# Nanobody variants against an X8 domain-containing protein

The target is an X8 domain-containing protein: MNFSFHNQWMGASEKFVSHFFKSKLLIYGNMATKCLFKCLGGEFEQWCVADEQIPDDELQMALDWACGKGGANCSSIQPNQPCFNPNTVKDHASFAFNNYFQSFKHQGGSCFFKGAAIITELDPSHGSCQYEFIP

The starting binder is a nanobody, numbered sequentially rather than by an antibody scheme: EVQLVESGGGVVQPGGSLRLSCAASGFTISTYIMYWYRQAAGIERELIARIERDGTIMYVDSVKGRFTISRDNSENTMYLQMNSLRAEDTGLYYCAKDNSDDDGPDAVPIWGQGTLVTVSS

A model of the two together, with the target as the first chain:
Amino acid sequence: MNFSFHNQWMGASEKFVSHFFKSKLLIYGNMATKCLFKCLGGEFEQWCVADEQIPDDELQMALDWACGKGGANCSSIQPNQPCFNPNTVKDHASFAFNNYFQSFKHQGGSCFFKGAAIITELDPSHGSCQYEFIP
Amino acid sequence: EVQLVESGGGVVQPGGSLRLSCAASGFTISTYIMYWYRQAAGIERELIARIERDGTIMYVDSVKGRFTISRDNSENTMYLQMNSLRAEDTGLYYCAKDNSDDDGPDAVPIWGQGTLVTVSS
Repeated sequence: MNFSFHNQWMGASEKFVSHFFKSKLLIYGNMATKCLFKCLGGEFEQWCVADEQIPDDELQMALDWACGKGGANCSSIQPNQPCFNPNTVKDHASFAFNNYFQSFKHQGGSCFFKGAAIITELDPSHGSCQYEFIP
Repeated sequence: EVQLVESGGGVVQPGGSLRLSCAASGFTISTYIMYWYRQAAGIERELIARIERDGTIMYVDSVKGRFTISRDNSENTMYLQMNSLRAEDTGLYYCAKDNSDDDGPDAVPIWGQGTLVTVSS
């Protein structure tokens, strides 16, 4: 891993440093490194995704709520849409949870979903499928 | 006032056991979904076990077969028996009371303050 340029806190964008720092932290489990980044005014972007250890039937129920009564925009996970593939409950739930979370986090919405969701600081976007982050 | 107080954490060697307690006040524990979560340093809290009102239990795969959730309704206390502990089980353990019946499935639960479990040689 080439880290020499990105270990210099000065001069790096907060977003770029945040992604690299989080990957390093996860590999090494170094909480002091993450704390130092935050003390320098950095903030980690956060997404809400499905916990892959949760059974699909529970994820499906939470996904259905988020896309329906929860008010998430789930058009992107429909067939022929950018986030349809991979066509799995876990991937579709992840998109729906994040769309809900980003849209409503300042209005009382959360990333709980009866424990079916987890916060990640790694951008879950892939290919043409973009997961929003709203500050 | 609803309160949850975790206890029973400590330092234990790999392969050891601990029993955590979650004493509840201000509500009847058997009438709500209850959770155990843990938080390792630098990582967000993660669900490890859930017990439903009817006693149905779910464990995440990483603890299945090693951890046992239970409750004692006469003591209004939930327990987590942790066996065959590993270094990756180190973290702050929280119990939580569900609020989803009143506020929807995204409702934030009520958390305890946590009890620290350290698994090290």

All structures and binding effects here are computed predictions that only experiments could confirm.

## Tyr35 to Ile and Asp106 to Trp

Would a binder variant with Tyr35 to Ile and Asp106 to Trp be preferred over the starting design, our initial reference?

Prediction: No, the reference binds better. In the reference, Tyr35 in CDR1 rests against target Phe112 and Lys114, while Asp106 in CDR3 contacts target Trp65, Tyr100 and Ser110. The variant cannot be placed reliably on the target, and either edit could be responsible.

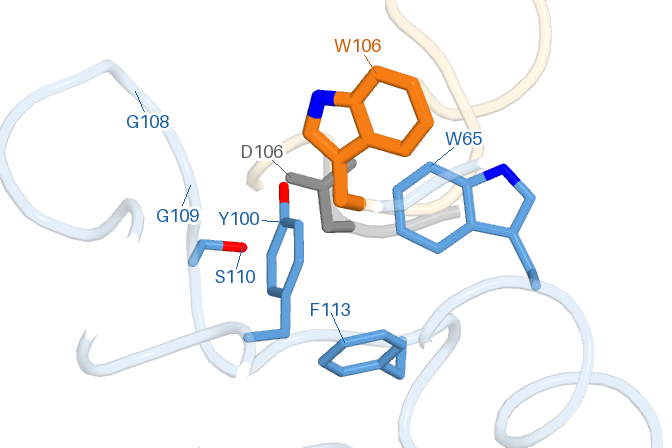
Asp106 to Trp, overlaid on the reference pose near target Trp65, Tyr100 and Ser110, with the old side chain gray, the new one orange and target residues blue. These views use one predicted model apiece and draw its polar contacts as dashes; the discussion ignores those that don't recur across predictions.

## Ser100 to Lys and Pro105 to Ser

What is the expected affinity change for Ser100 to Lys with Pro105 to Ser?

Prediction: A decrease. In the reference CDR3, Ser100 lies against target Lys114 and Pro105 against target Trp65. Charge repulsion or lost nonpolar contact could explain the drop, but the variant's binding position is uncertain.

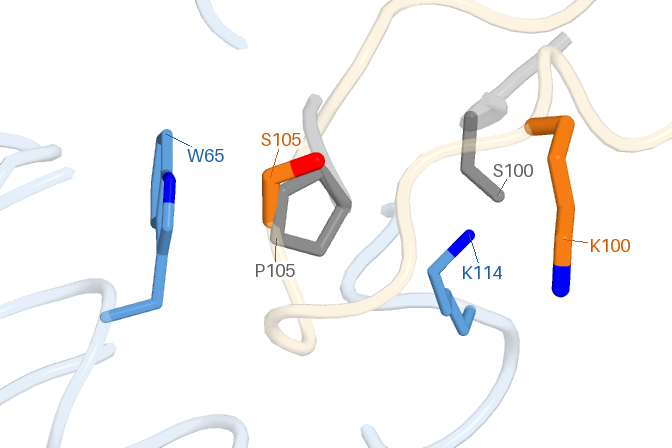
Ser100 to Lys and Pro105 to Ser, with target Trp65 and Lys114.

## Arg50 to Gln

Is binding to the target enhanced by Arg50 to Gln?

Prediction: No, diminished. Arg50 in CDR2 forms a salt bridge with target Glu58 and a hydrogen bond to the backbone of target Lys114. The variant has no dependable docked structure, but neutral glutamine cannot form that salt bridge, a likely reason for the loss.

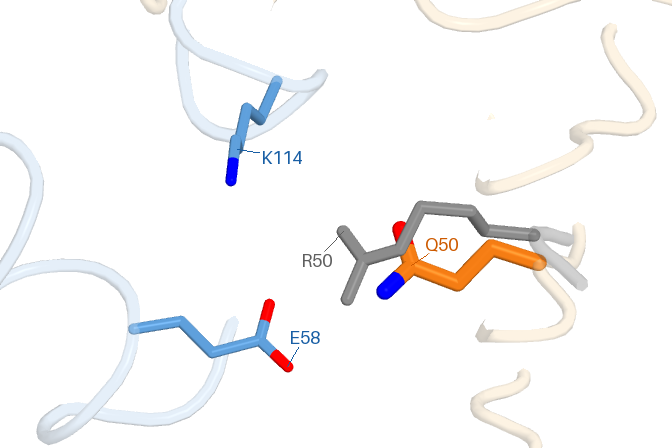
Arg50 to Gln, with target Glu58 and Lys114.

## Arg50 to Glu and Asp98 to Leu

What happens to binding if we go with Arg50 to Glu and Asp98 to Leu?

Prediction: Binding gets weaker. Glu50 would put a negative charge near target Glu58, plausibly turning attraction into repulsion. Asp98 in CDR3 only grazes target Phe112 and Lys114, though its replacement may also matter. The variant's own contacts are uncertain.

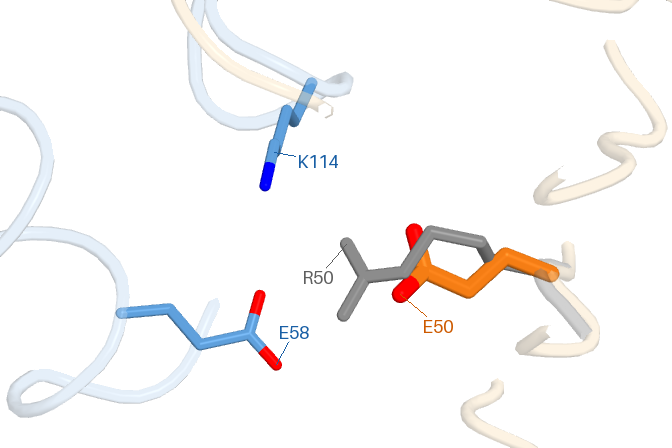
Arg50 to Glu, overlaid on the reference pose beside target Glu58 and Lys114.

## Arg50 to Asp and Pro105 to Trp

If Arg50 to Asp and Pro105 to Trp were made, would binding suffer?

Prediction: Yes, it would suffer. Target Glu58 again loses its positive partner, and no reliable complex emerges. That loss may be enough, so the result says little about tryptophan replacing proline beside target Trp65.

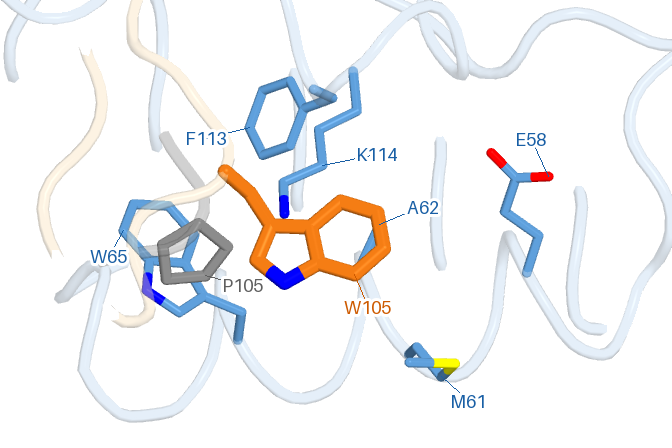
Pro105 to Trp, with target Ala62, Trp65, Phe113 and Lys114.

## Pro105 to Tyr

What consequence does Pro105 to Tyr have for target engagement?

Prediction: Probably stronger engagement. Proline sits against target Trp65, whereas tyrosine also reaches Ala62, Phe113 and Lys114. The backbone hydrogen bond to target Phe113 stays, while those to Lys114 and, from binder Ser62, to Gln53 go. The aromatic ring seems to compensate by covering more of this largely nonpolar patch. This variant becomes the reference.

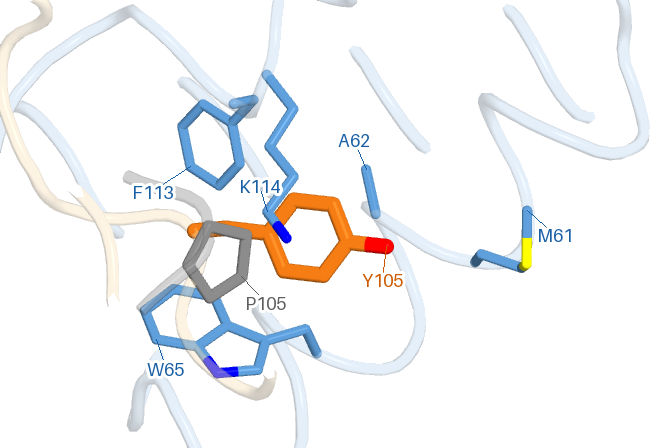
Pro105 to Tyr, with target Ala62, Trp65, Phe113 and Lys114.

## Thr31 to Asp and Asp106 to Gly

Would Thr31 to Asp with Asp106 to Gly be preferred over the reference?

Prediction: Yes, it binds better. Position 31 in CDR1 has no consistent target contact before or after. Gly106 gives up aspartate's hydrogen bonds and only brushes target Trp65, Tyr100 and Gly108. Meanwhile, target Lys114 gains a salt bridge with binder Glu52 and contact with the like-charged binder Arg50. Glycine may let the loop settle differently, although neither edit is isolated. Both carry forward.

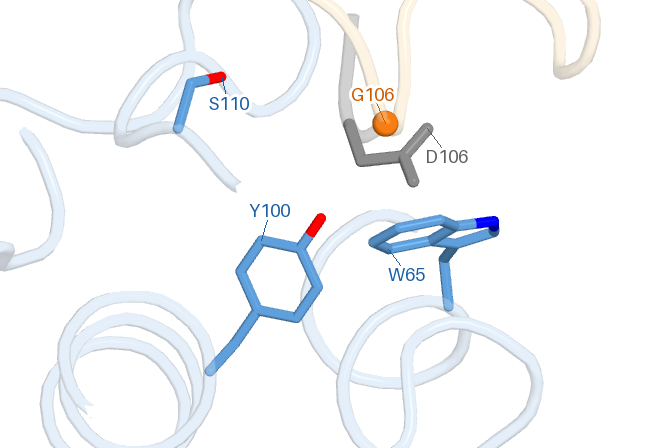
Asp106 to Gly, with target Trp65, Tyr100 and Ser110.

## Ile33 to Met and Tyr35 to Lys

What affinity change is expected from Ile33 to Met with Tyr35 to Lys?

Prediction: A large decrease. In the reference CDR1, Ile33 hardly reaches target Lys114, while Tyr35 lies against both it and target Phe112. Replacing the ring with a positive charge there is plausibly costly, but the edits come together and the variant's placement is unreliable.

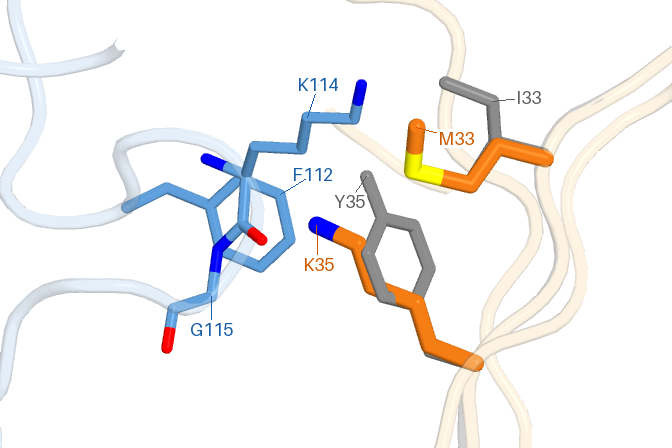
Ile33 to Met and Tyr35 to Lys, overlaid on the reference pose near target Phe112, Lys114 and Gly115.

## Tyr105 to Glu

Is binding enhanced by Tyr105 to Glu?

Prediction: No, diminished. Glutamate still touches target Trp65, Phe113 and Lys114, and adds a salt bridge to that lysine. It loses target Ala62, however, and binder Glu46 loses a hydrogen bond to target Gln53. Broad ring contact appears to be worth more here than an extra charge pair.

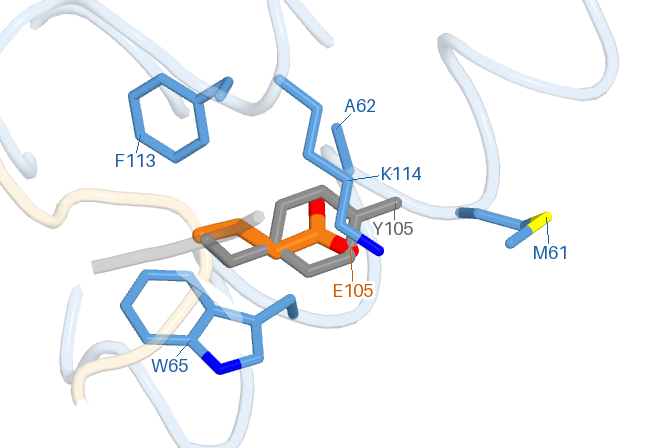
Tyr105 to Glu, with target Ala62, Trp65, Phe113 and Lys114.

## Gly106 to Gln

What happens to binding with Gly106 to Gln?

Prediction: It is roughly unchanged. Glutamine rests on target Trp65, which glycine only skims. Other contacts are traded, perhaps evenly: binder Asp61 gains a backbone hydrogen bond with target Gln53, for example, while binder Asp102 loses its salt bridge to target Lys69. The reference keeps glycine.

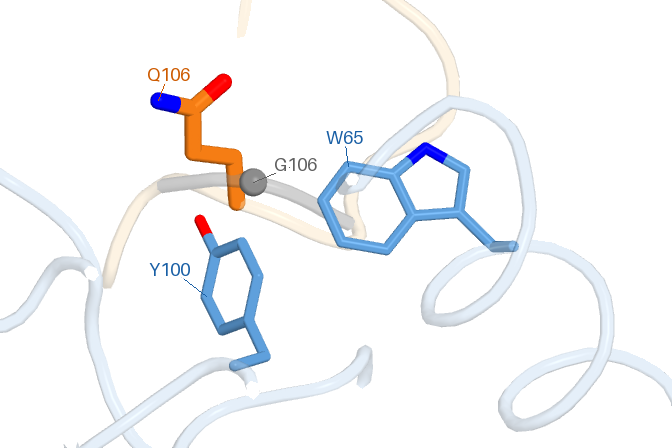
Gly106 to Gln, with target Trp65 and Tyr100.

## Tyr105 to Val

If Tyr105 to Val were made, would binding suffer?

Prediction: Yes, it would. Valine retains contact with target Trp65 and Phe113 but not Ala62 or Lys114, and the salt bridge from binder Asp102 to target Lys69 disappears. Although nonpolar, valine is probably too short to span the patch.

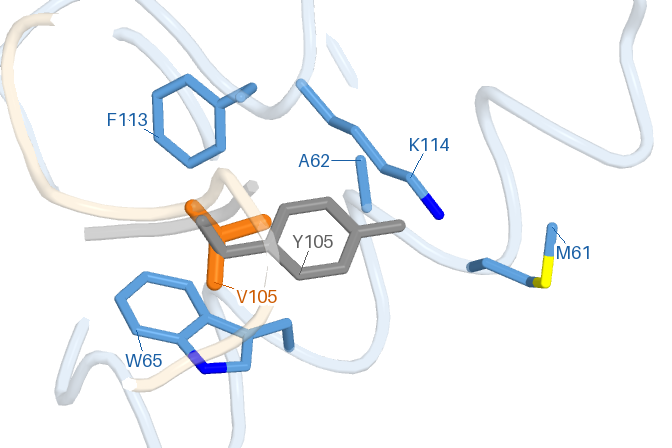
Tyr105 to Val, with target Ala62, Trp65, Phe113 and Lys114.

## Met58 to Phe and Gly104 to Asp

What do Met58 to Phe and Gly104 to Asp mean for target engagement?

Prediction: Probably stronger engagement. Met58 in CDR2 only grazes target Ile54 and Glu58, whereas phenylalanine settles against the target's nonpolar Ile54 and Pro55. Position 104 in CDR3 trades a backbone hydrogen bond with target Lys114 for contact with Trp65. That lysine gains a salt bridge from binder Asp98 and a hydrogen bond from binder Ser100. Either edit may drive the gain, and both enter the reference.

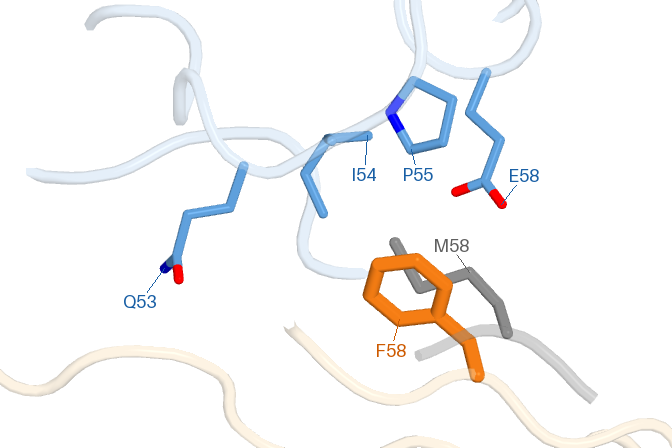
Met58 to Phe, with target Ile54, Pro55 and Glu58.

## Val108 to Pro

Would the Val108 to Pro variant be preferred over the reference?

Prediction: Yes, it binds better. Both residues lie against target Ser110, and binder Ala107 loses a backbone hydrogen bond to that serine, so the contacts do not explain the gain. Proline may stiffen CDR3 in a suitable shape. The edit carries forward.

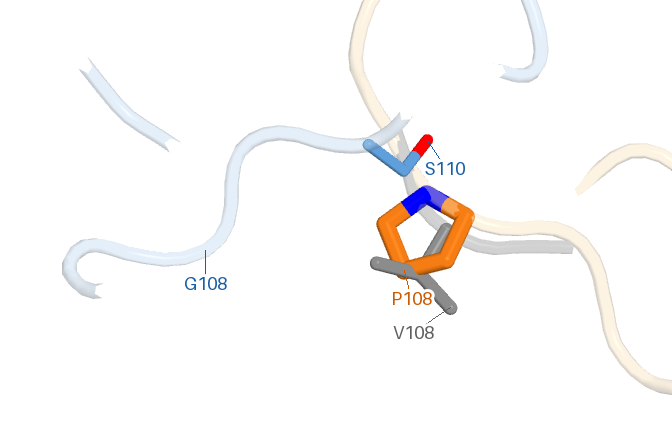
Val108 to Pro, with target Gly108 and Ser110.

## Tyr105 to Arg and Pro108 to Asn

What is the expected affinity change for Tyr105 to Arg with Pro108 to Asn?

Prediction: A decrease. Arginine keeps tyrosine's partners and adds target Met61, while asparagine still meets target Ser110. The contacts offer no explanation, though replacing two rings with more flexible residues could carry a cost.

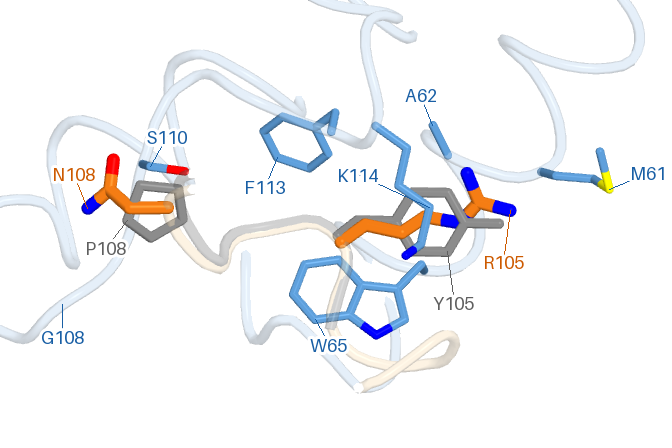
Tyr105 to Arg and Pro108 to Asn, with target Met61, Trp65, Ser110 and Phe113.

## Gly106 to Met

Does Gly106 to Met enhance binding?

Prediction: No, it is greatly diminished. In the current reference, the Gly106 backbone hydrogen-bonds with target Ser110. Methionine instead leans on target Trp65 and Tyr100. The binder also loses the Asp98 salt bridge to target Lys114, the Asp104 contact with Trp65 and the Tyr105 backbone bond to Phe113. This suggests a displaced loop, though size alone cannot explain it, since glutamine is tolerated in an earlier reference.

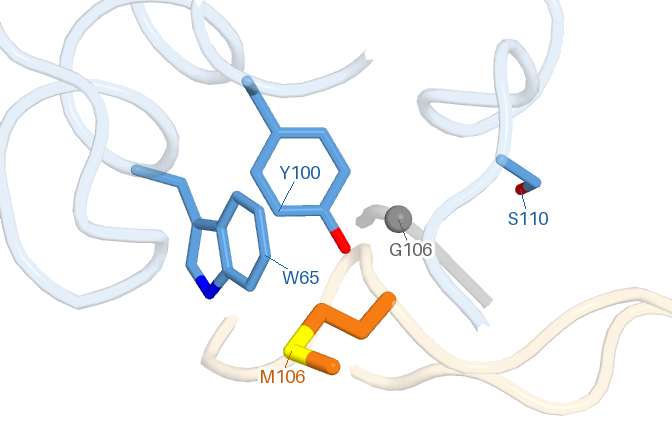
Gly106 to Met, with target Trp65, Tyr100 and Ser110.

## Phe58 to Tyr and Pro108 to Gly

What happens if we go with Phe58 to Tyr and Pro108 to Gly?

Prediction: Binding gets weaker. Tyrosine keeps target Ile54 but loses Pro55, and glycine only skims target Ser110 and Phe112. Binder Asp104 also leaves target Trp65, and binder Gly106 loses a hydrogen bond to target Ser110. Added polarity at 58, a looser CDR3 or both could be responsible.

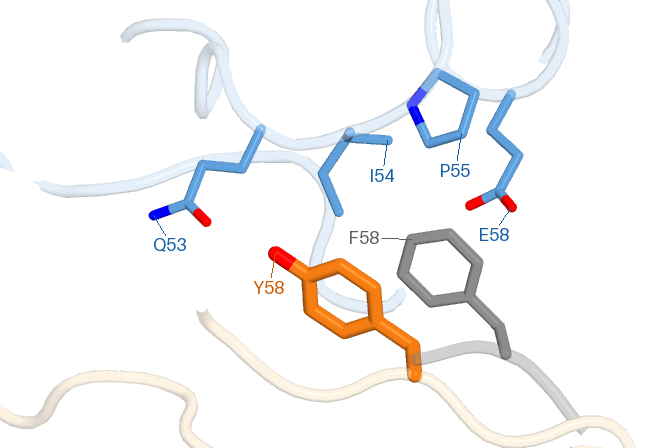
Phe58 to Tyr, with target Ile54, Pro55 and Glu58.

## Ala107 to Tyr

If Ala107 to Tyr were made, would binding suffer?

Prediction: Yes, binding would suffer. This CDR3 alanine makes only glancing contact with target Ser110 and Phe112, and tyrosine does little more, also brushing target Gly108. Binder Tyr105 gains target Met61, but binder Asp104 loses target Trp65. The ring may disturb the loop without finding a surface of its own.

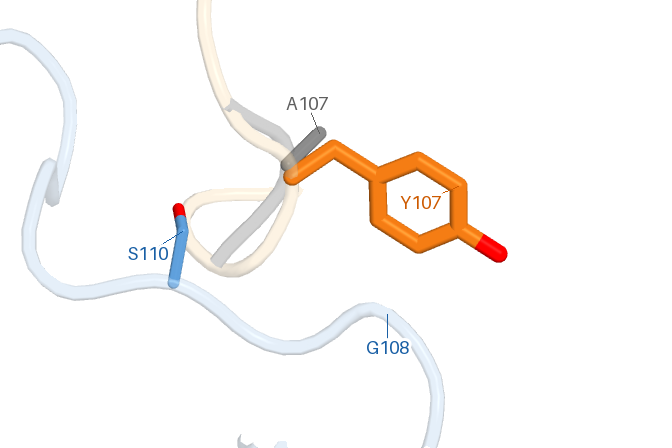
Ala107 to Tyr, with target Gly108 and Ser110.

## What does this target want from a binder?

The best design combines Thr31 to Asp, Met58 to Phe, Gly104 to Asp, Pro105 to Tyr, Asp106 to Gly and Val108 to Pro. It is predicted to bind far better than the start, with a confidently modelled interface.

Its sequence is: EVQLVESGGGVVQPGGSLRLSCAASGFTISDYIMYWYRQAAGIERELIARIERDGTIFYVDSVKGRFTISRDNSENTMYLQMNSLRAEDTGLYYCAKDNSDDDDYGAPPIWGQGTLVTVSS

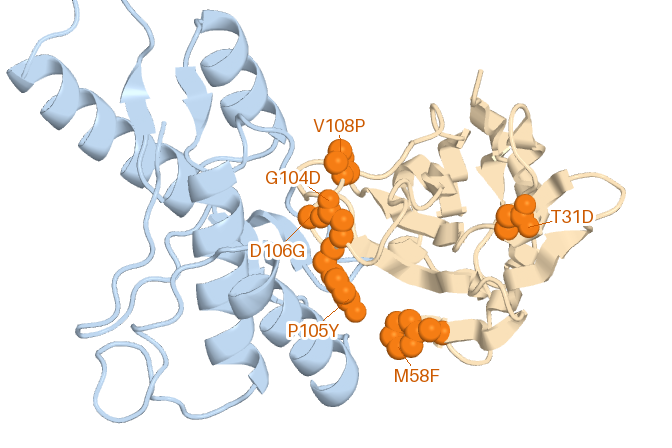
The final complex, with the target pale blue, the binder pale orange and side chains that differ from the start as orange spheres.

The predictions favor aromatic side chains on the target's nonpolar surfaces. Binder Tyr105, the best supported, spans target Ala62, Trp65, Phe113 and Lys114. Binder Tyr35 and Tyr37, joined by Pro109, cover target Phe112, and binder Phe58, tested only in paired edits, meets target Ile54 and Pro55.

They also favor complementary charges, with binder Arg50 facing target Glu58 and binder Asp98 facing target Lys114, and a compact CDR3 stretch of Gly106, Ala107 and Pro108 beside target Ser110.

In the binder, they disfavor removing the positive charge at 50, glutamate or valine at 105, tyrosine at 107 and especially methionine at 106. Replacing Tyr35 also looks risky, on paired evidence. An added contact is best judged together with what the rest of the loop gives up.